A tryptophan on one of the β-strands is the most distinctive residue of the site studied here, on the [ribosomal protein bS18]-alanine N-acetyltransferase of Vibrio. Around it lie aliphatic, acidic and basic side chains, with tyrosines in a nearby loop. All structures and binding outcomes below were predicted computationally rather than measured.

Target sequence: MRDLTSRGACHQVMLVDQQVVGYFYAQNIVGEVTLLNIAIDPAQQGKGYGQQLLQHFIALCEQQKAESAWLEVRESNQRAFALYQRAGFNEIDRRVNYYPVAKGKSEDAIIMSYLFL

Starting design: MKYTEEDLRILEELLEEAKGIDSEDRREFEELIERIRRNGGYDDEETRRRLKKVAVIIIFFLKNQ

Computed backbone of the complex, before any changes:
């Protein structure tokens, strides 16, 4: 069985002063690049690194000649949603009750896309 | 856009890996691939938009397993 995570997979680590401050993991399937995970070390947050790492992801997509980039974000994560909107991502859909948040409770996922010119 | 047979096989492999996906999403993905095949590998704007969305749903499903 072929592991899906090996097909079109790309991961990048962001270093500042030789220390890892964050990373992303993405997958390119037939010109559609999905940002599977993006994270900044909690100790390094609030320094603009999230925006920088996201811009690097966008540049990688351009380098790969992607048609679109995609991500999903918890509806409660308004800071990340705003960051993605400022970078040029648009909300395309919502997946109702997709993320569990507590026993018997869930929240929606917002699916966003970025269209390359 | 024109999808090669290799492109379509990649999409079908993605669906095969997502055994537990919602049956409506599976049916839609299969129908869109078949529509593209009937059209000689070419999509139209509606088919492309729908296929991209369902493909991404499948990828996120596999990520969250």
């Amino acid at each position: 069985m072929r592991d899906l995570t090996s097909r079109g997979a790309c991961h990048q680590v962001m270093l500042v002063d030789q220390q890892v401050v964050g990373y992303f993991y993405a997958q390119n399937i037939v010109g559609e690049v999905t940002l599977l995970n993006i994270a900044i070390d909690p100790a390094q947050q609030g320094k603009g690194y999230g925006q920088q790492l996201l811009q690097h992801f966008i540049a990688l997509c351009e380098q790969q000649k992607a048609e679109s980039a995609w991500l999903e974000v918890r509806e409660s994560n308004q800071r990340a949603f705003a960051l993605y909107q400022r970078a040029g991502f648009n909300e395309i859909d919502r997946r109702v009750n997709y993320y569990p948040v507590a026993k018997g409770k869930s929240e929606d996922a917002i699916i966003m896309s970025y269209l390359f010119l | 856009m024109k999808y090669t047979e290799e492109d379509l096989r990649i999409l079908e492999e993605l669906l095969e890996e997502a055994k537990g996906i919602d049956s409506e999403d599976r049916r839609e993905f299969e129908e869109l691939i078949e529509r593209i095949r009937r059209n000689g590998g070419y999509d139209d704007e509606e088919t492309r938009r729908r296929l991209k969305k369902v493909a991404v749903i499948i990828i996120f499903f596999l990520k969250n397993q």

The binder, a 65-residue helical miniprotein, laid its third helix across the target's strands, including that tryptophan, W70, while its first helix met the target's L4, R7 and V30. Each variant was made from the running best, initially the starting design, and compared with it. Substitutions always refer to the binder.

## Variant 1: E17M and I59V

E17, in the first helix, lay against the target's L4, and I59, in the third, against its I29 and T34. Replacing both was expected to hurt binding. The complex could not be placed with confidence. Valine may have left a gap, but the effects of the two substitutions could not be separated.

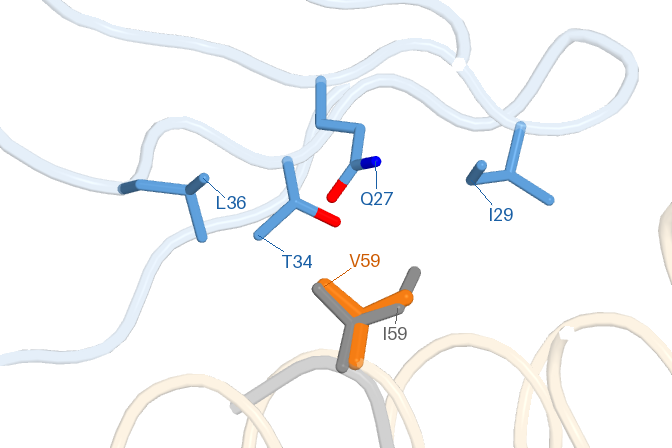
I59V near the target's I29 and T34, with the old side chain gray, the new one orange and target residues blue. The close-ups each come from a single predicted structure, whose polar contacts are dashed; the discussion ignores those that don't recur across predictions.

## Variant 2: K53I and F60V

In the third helix, K53 formed a salt bridge with the target's D93, while F60 touched its T34, L71 and E72 and made a backbone hydrogen bond to its Y98. The pair was expected to make little difference and was not kept. Isoleucine reached the target's W70, I92 and D93, whereas valine retained only E72. Gains at one position may have offset losses at the other.

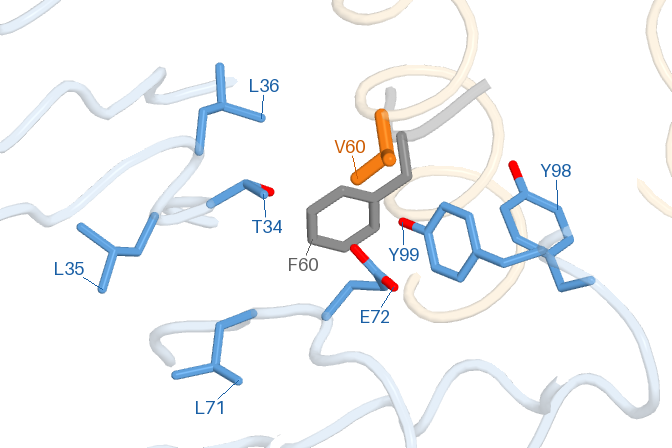
F60V beside the target's T34, L71, E72 and Y98.

## Variant 3: I10R

I10, in the first helix, rested on the target's R7. Arginine here was expected to hurt, and no reliable binding arrangement emerged. Setting one positive charge beside another was a plausible cause.

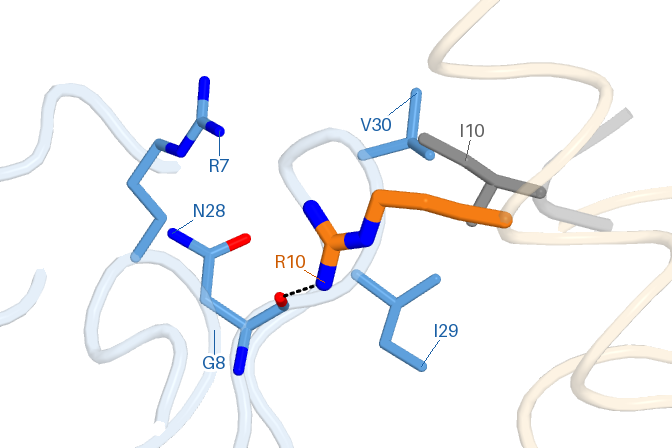
I10R near the target's R7, I29 and V30.

## Variant 4: I57V

I57, in the third helix, leaned on the target's R95. Shortening it to valine was expected to hurt, and left the binder's position uncertain. The missing carbon may have been needed to reach the nonpolar stem of the arginine.

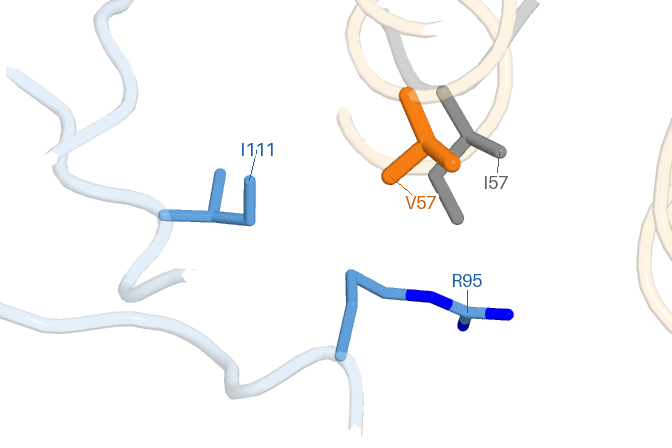
I57V with the target's R95 and I111.

## Variant 5: K53Y

This substitution exchanged the lysine paired with the target's D93 for tyrosine. It was expected to help greatly, and the variant became the running best. Y53 packed against the target's W70 and D93 and hydrogen-bonded to the latter; the binder's F60 also gained contact with W70. Tyrosine probably suited the spot by offering a ring to the tryptophan while remaining a polar partner for the aspartate.

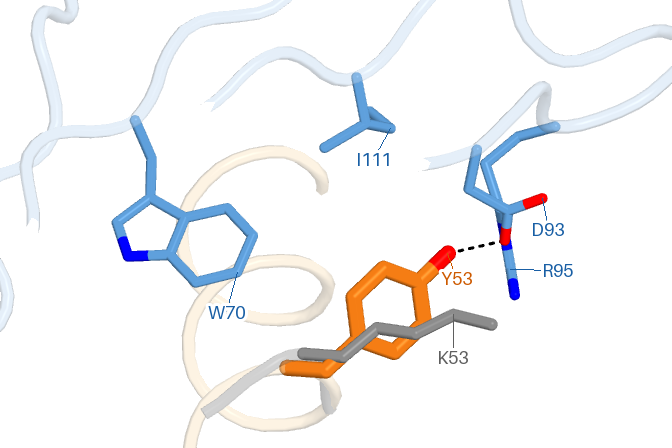
K53Y beside the target's W70 and D93.

## Variant 6: F60L

F60 now spanned the target's T34, W70, L71, E72 and I111. Leucine in its place was expected to hurt. It held T34 and E72 and made a backbone hydrogen bond to the target's Y98, but lost W70, L71 and I111. The smaller side chain apparently could not cover this broad patch.

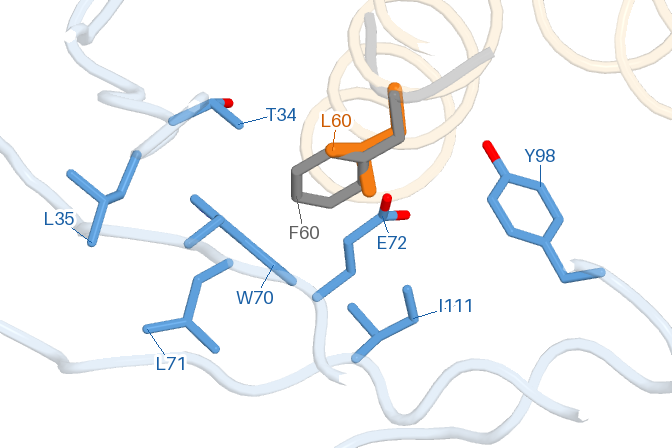
F60L among the target's T34, W70, L71, E72 and I111.

## Variant 7: L11F

L11, in the first helix, sat against the target's V30. Phenylalanine was expected to help, and joined Y53 in the running best. Its partner was still V30, so the contacts did not explain the gain, although a ring may have covered the valine more fully.

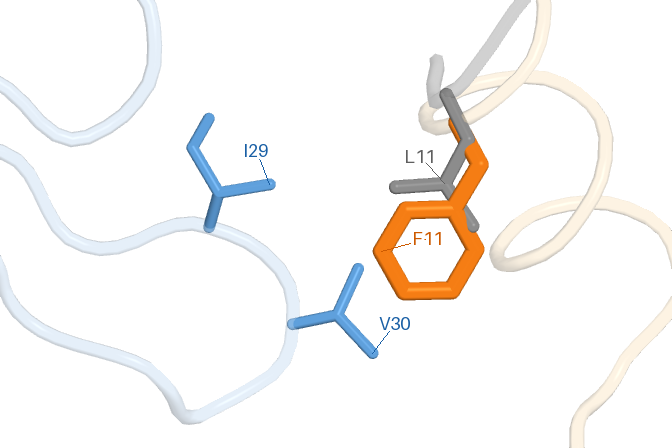
L11F next to the target's I29 and V30.

## Variant 8: K52Y

K52, in the third helix, formed salt bridges with the target's E32 and E67. A tyrosine there was expected to hurt badly. No dependable model of the complex resulted, probably because a bulky neutral ring could not replace a positive charge between glutamates.

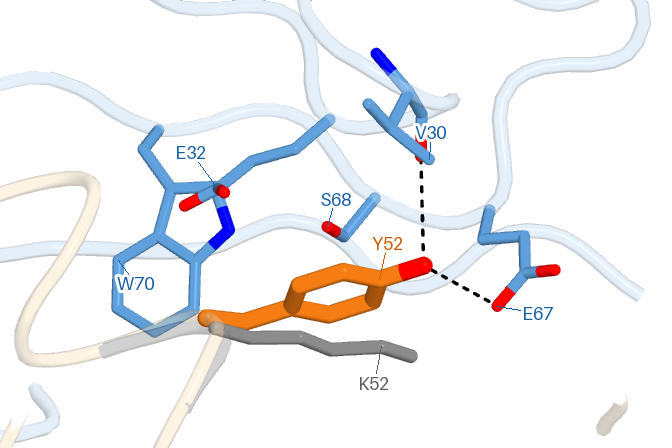
K52Y near the target's E32, E67 and W70.

## Variant 9: K63R

Late in the third helix, K63 touched the target's L36, hydrogen-bonded to its backbone and paired with the target's E72. With arginine, predicted binding was essentially unchanged, so lysine stayed. R63 preserved the interactions with L36 but not the salt bridge, suggesting that this charge pair was dispensable.

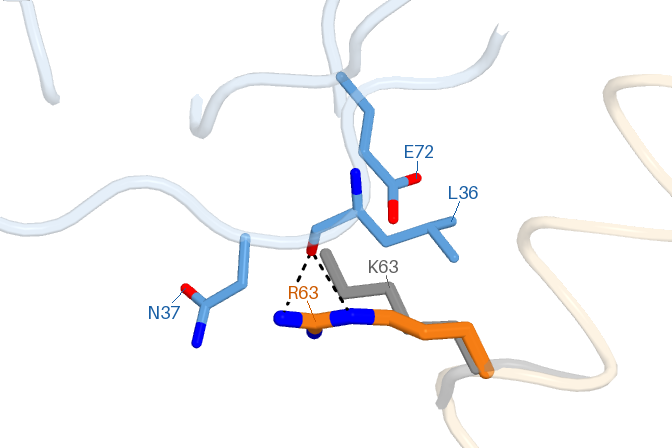
K63R with the target's L36 and E72.

## Variant 10: D44N and V54L

Neither D44, in a loop, nor V54, in the third helix, had a consistent contact with the target. Together the substitutions were expected to help, and both were carried forward. The new residues also lacked steady contacts, leaving the gain unexplained. Leucine favors helices more than valine does and may have steadied the fold, but neither substitution was tested alone.

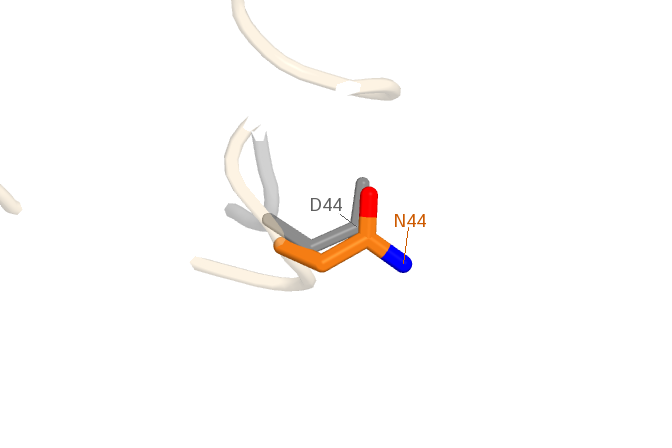
D44N, with no target residue close enough to be drawn.

## Variant 11: F11L and F60L

F11 lay on the target's V30, and F60 on its T34, W70, L71, E72, Y98 and I111. Turning both into leucine was expected to hurt severely. L11 still met V30, but L60 kept only T34 and E72, and the binder's V56 lost contact with T34. The result agreed with the earlier single substitutions, which favored phenylalanine at each position.

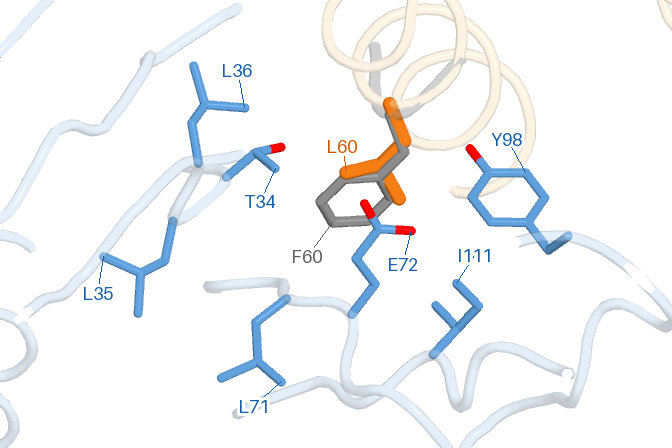
F60L near the target's T34, L71, E72, Y98 and I111.

## Variant 12: V56K

V56, midway along the third helix, nestled against the target's T34 and W70. Lysine was expected to hurt greatly, and the binder took up no trustworthy position. A long, charged side chain was probably hard to accommodate in so close a nonpolar contact.

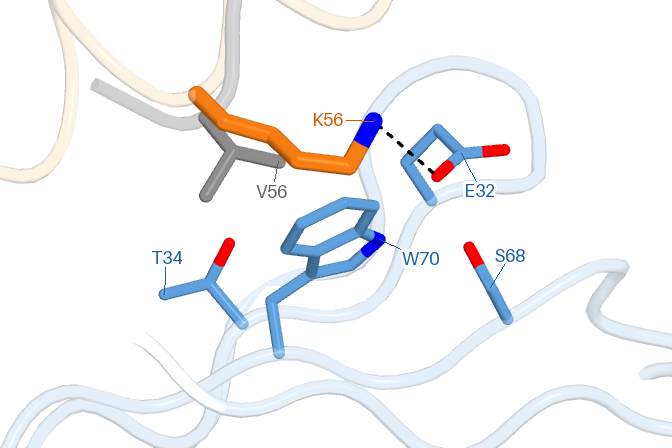
V56K beside the target's E32, T34 and W70.

## Variant 13: D25Y

From the second helix, D25 formed a salt bridge with the target's R95. Exchanging it for tyrosine was expected to hurt. The ring only grazed R95, and amid other shifts the binder's Y53 stopped packing against the target's D93. The lost charge pair was the likeliest cause.

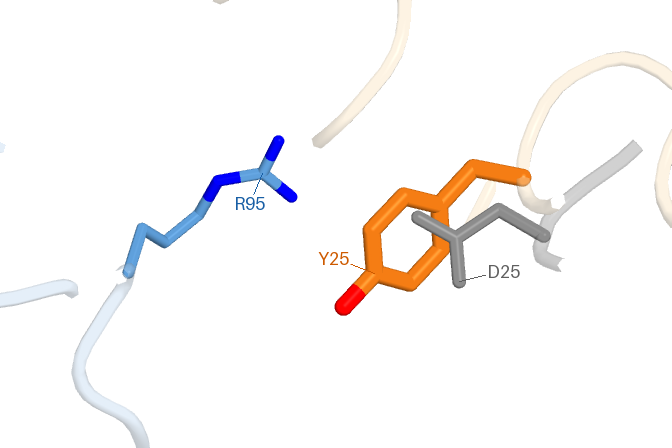
D25Y facing the target's R95.

## Variant 14: I57W

In the running best, I57 touched the target's R95 and I111. The much larger tryptophan was expected to hurt. It kept R95 but lost I111, while the binder's V56 parted from the target's T34. Taken with I57V, this suggested a space fitted to isoleucine's size and shape.

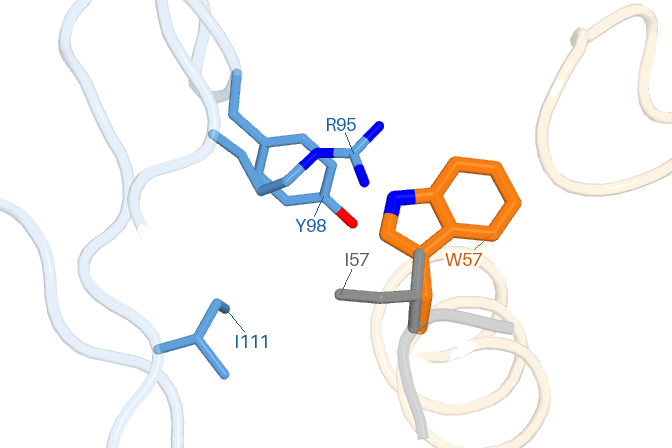
I57W near the target's R95, Y98 and I111.

## Variant 15: V56L

Here the valine against the target's T34 and W70 was lengthened to leucine. This modest enlargement was expected to hurt a great deal, and the complex could not be modelled reliably. Since leucine, like lysine, fared poorly, lack of room seemed a better explanation than charge alone.

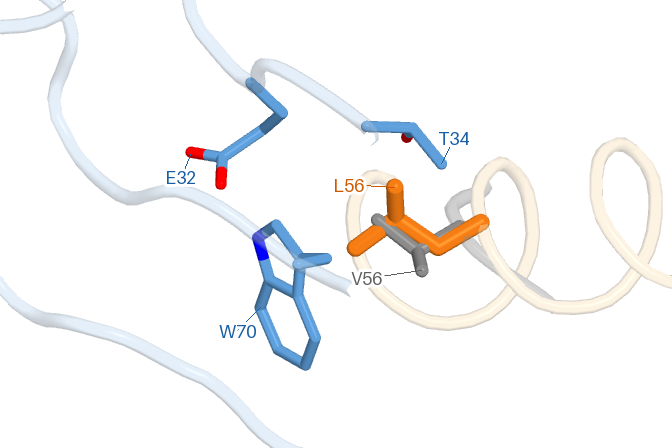
V56L with the target's E32, T34 and W70.

## Variant 16: L62I

L62, in the third helix, only brushed the target's L4. Its isomer isoleucine was expected to hurt. I62 had no stable target contact, and the binder's Y3 and V56 lost the target's V30 and T34, respectively, though other contacts formed. Branching close to the backbone may have disturbed helix packing.

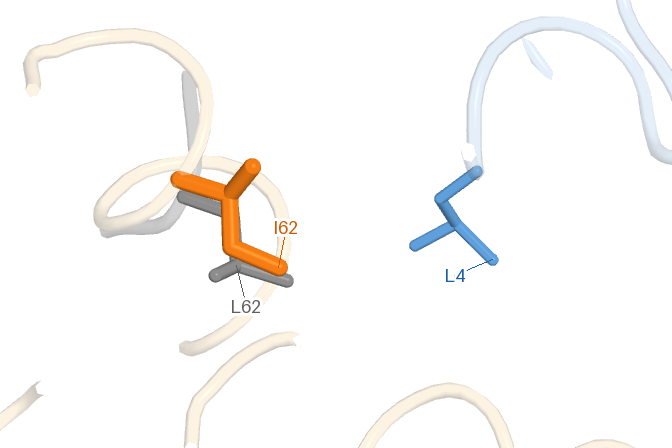
L62I near the target's L4.

## Variant 17: D25Y and F60L

D25 paired with the target's R95, and F60 covered the patch that included its W70, L71 and I111. The combined substitutions were expected to hurt, and were not kept. Y25 made no lasting target contact, and L60 again held only the target's T34 and E72. New contacts from the first helix evidently did not compensate.

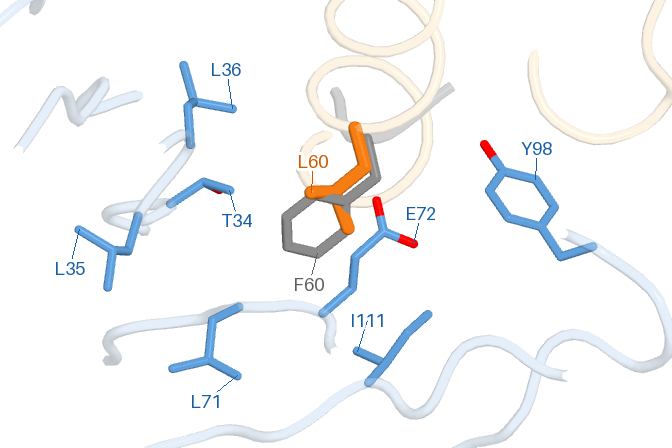
F60L beside the target's T34, L71, E72, Y98 and I111.

## The best design and its interface

The best design overall was variant 10, carrying L11F, D44N, K53Y and V54L. Its interface was modelled with confidence, and it was expected to bind far better than the starting design.

Final sequence: MKYTEEDLRIFEELLEEAKGIDSEDRREFEELIERIRRNGGYDNEETRRRLKYLAVIIIFFLKNQ

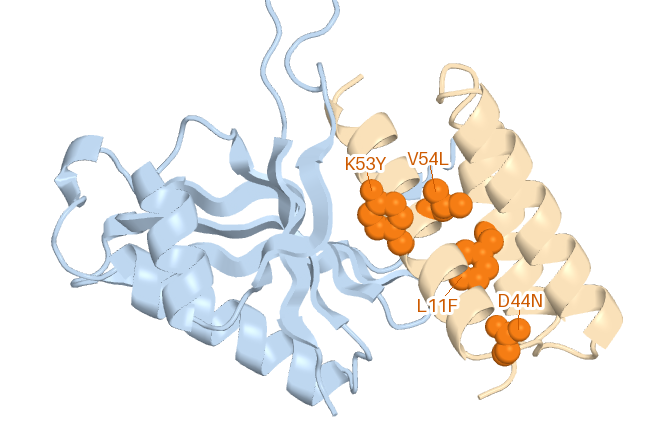
The whole final complex, with the target pale blue, the binder pale orange and side chains that differ from the start as orange spheres.

The predictions favored a third helix fitted closely around the target's W70: tyrosine at binder position 53 to reach both W70 and D93, a small valine at 56, isoleucine at 57 against R95 and I111, and phenylalanine at 60 across the adjoining strands. They also favored complementary charges, with the binder's K52 facing the target's E32 and E67 and its D25 facing R95. Either lysine or arginine served at binder position 63. In the first helix, isoleucine at 10 and phenylalanine at 11 were preferred beside the target's V30. At the margin of the interface and beyond it, the predictions favored leucine at 62 and the combination of N44 and L54.

The substitutions to avoid, on these predictions, were longer side chains at binder position 56, smaller or bulkier ones at 57, leucine at 60, a positive charge at 10 next to the target's R7, and tyrosine in place of the charge at 25 or 52.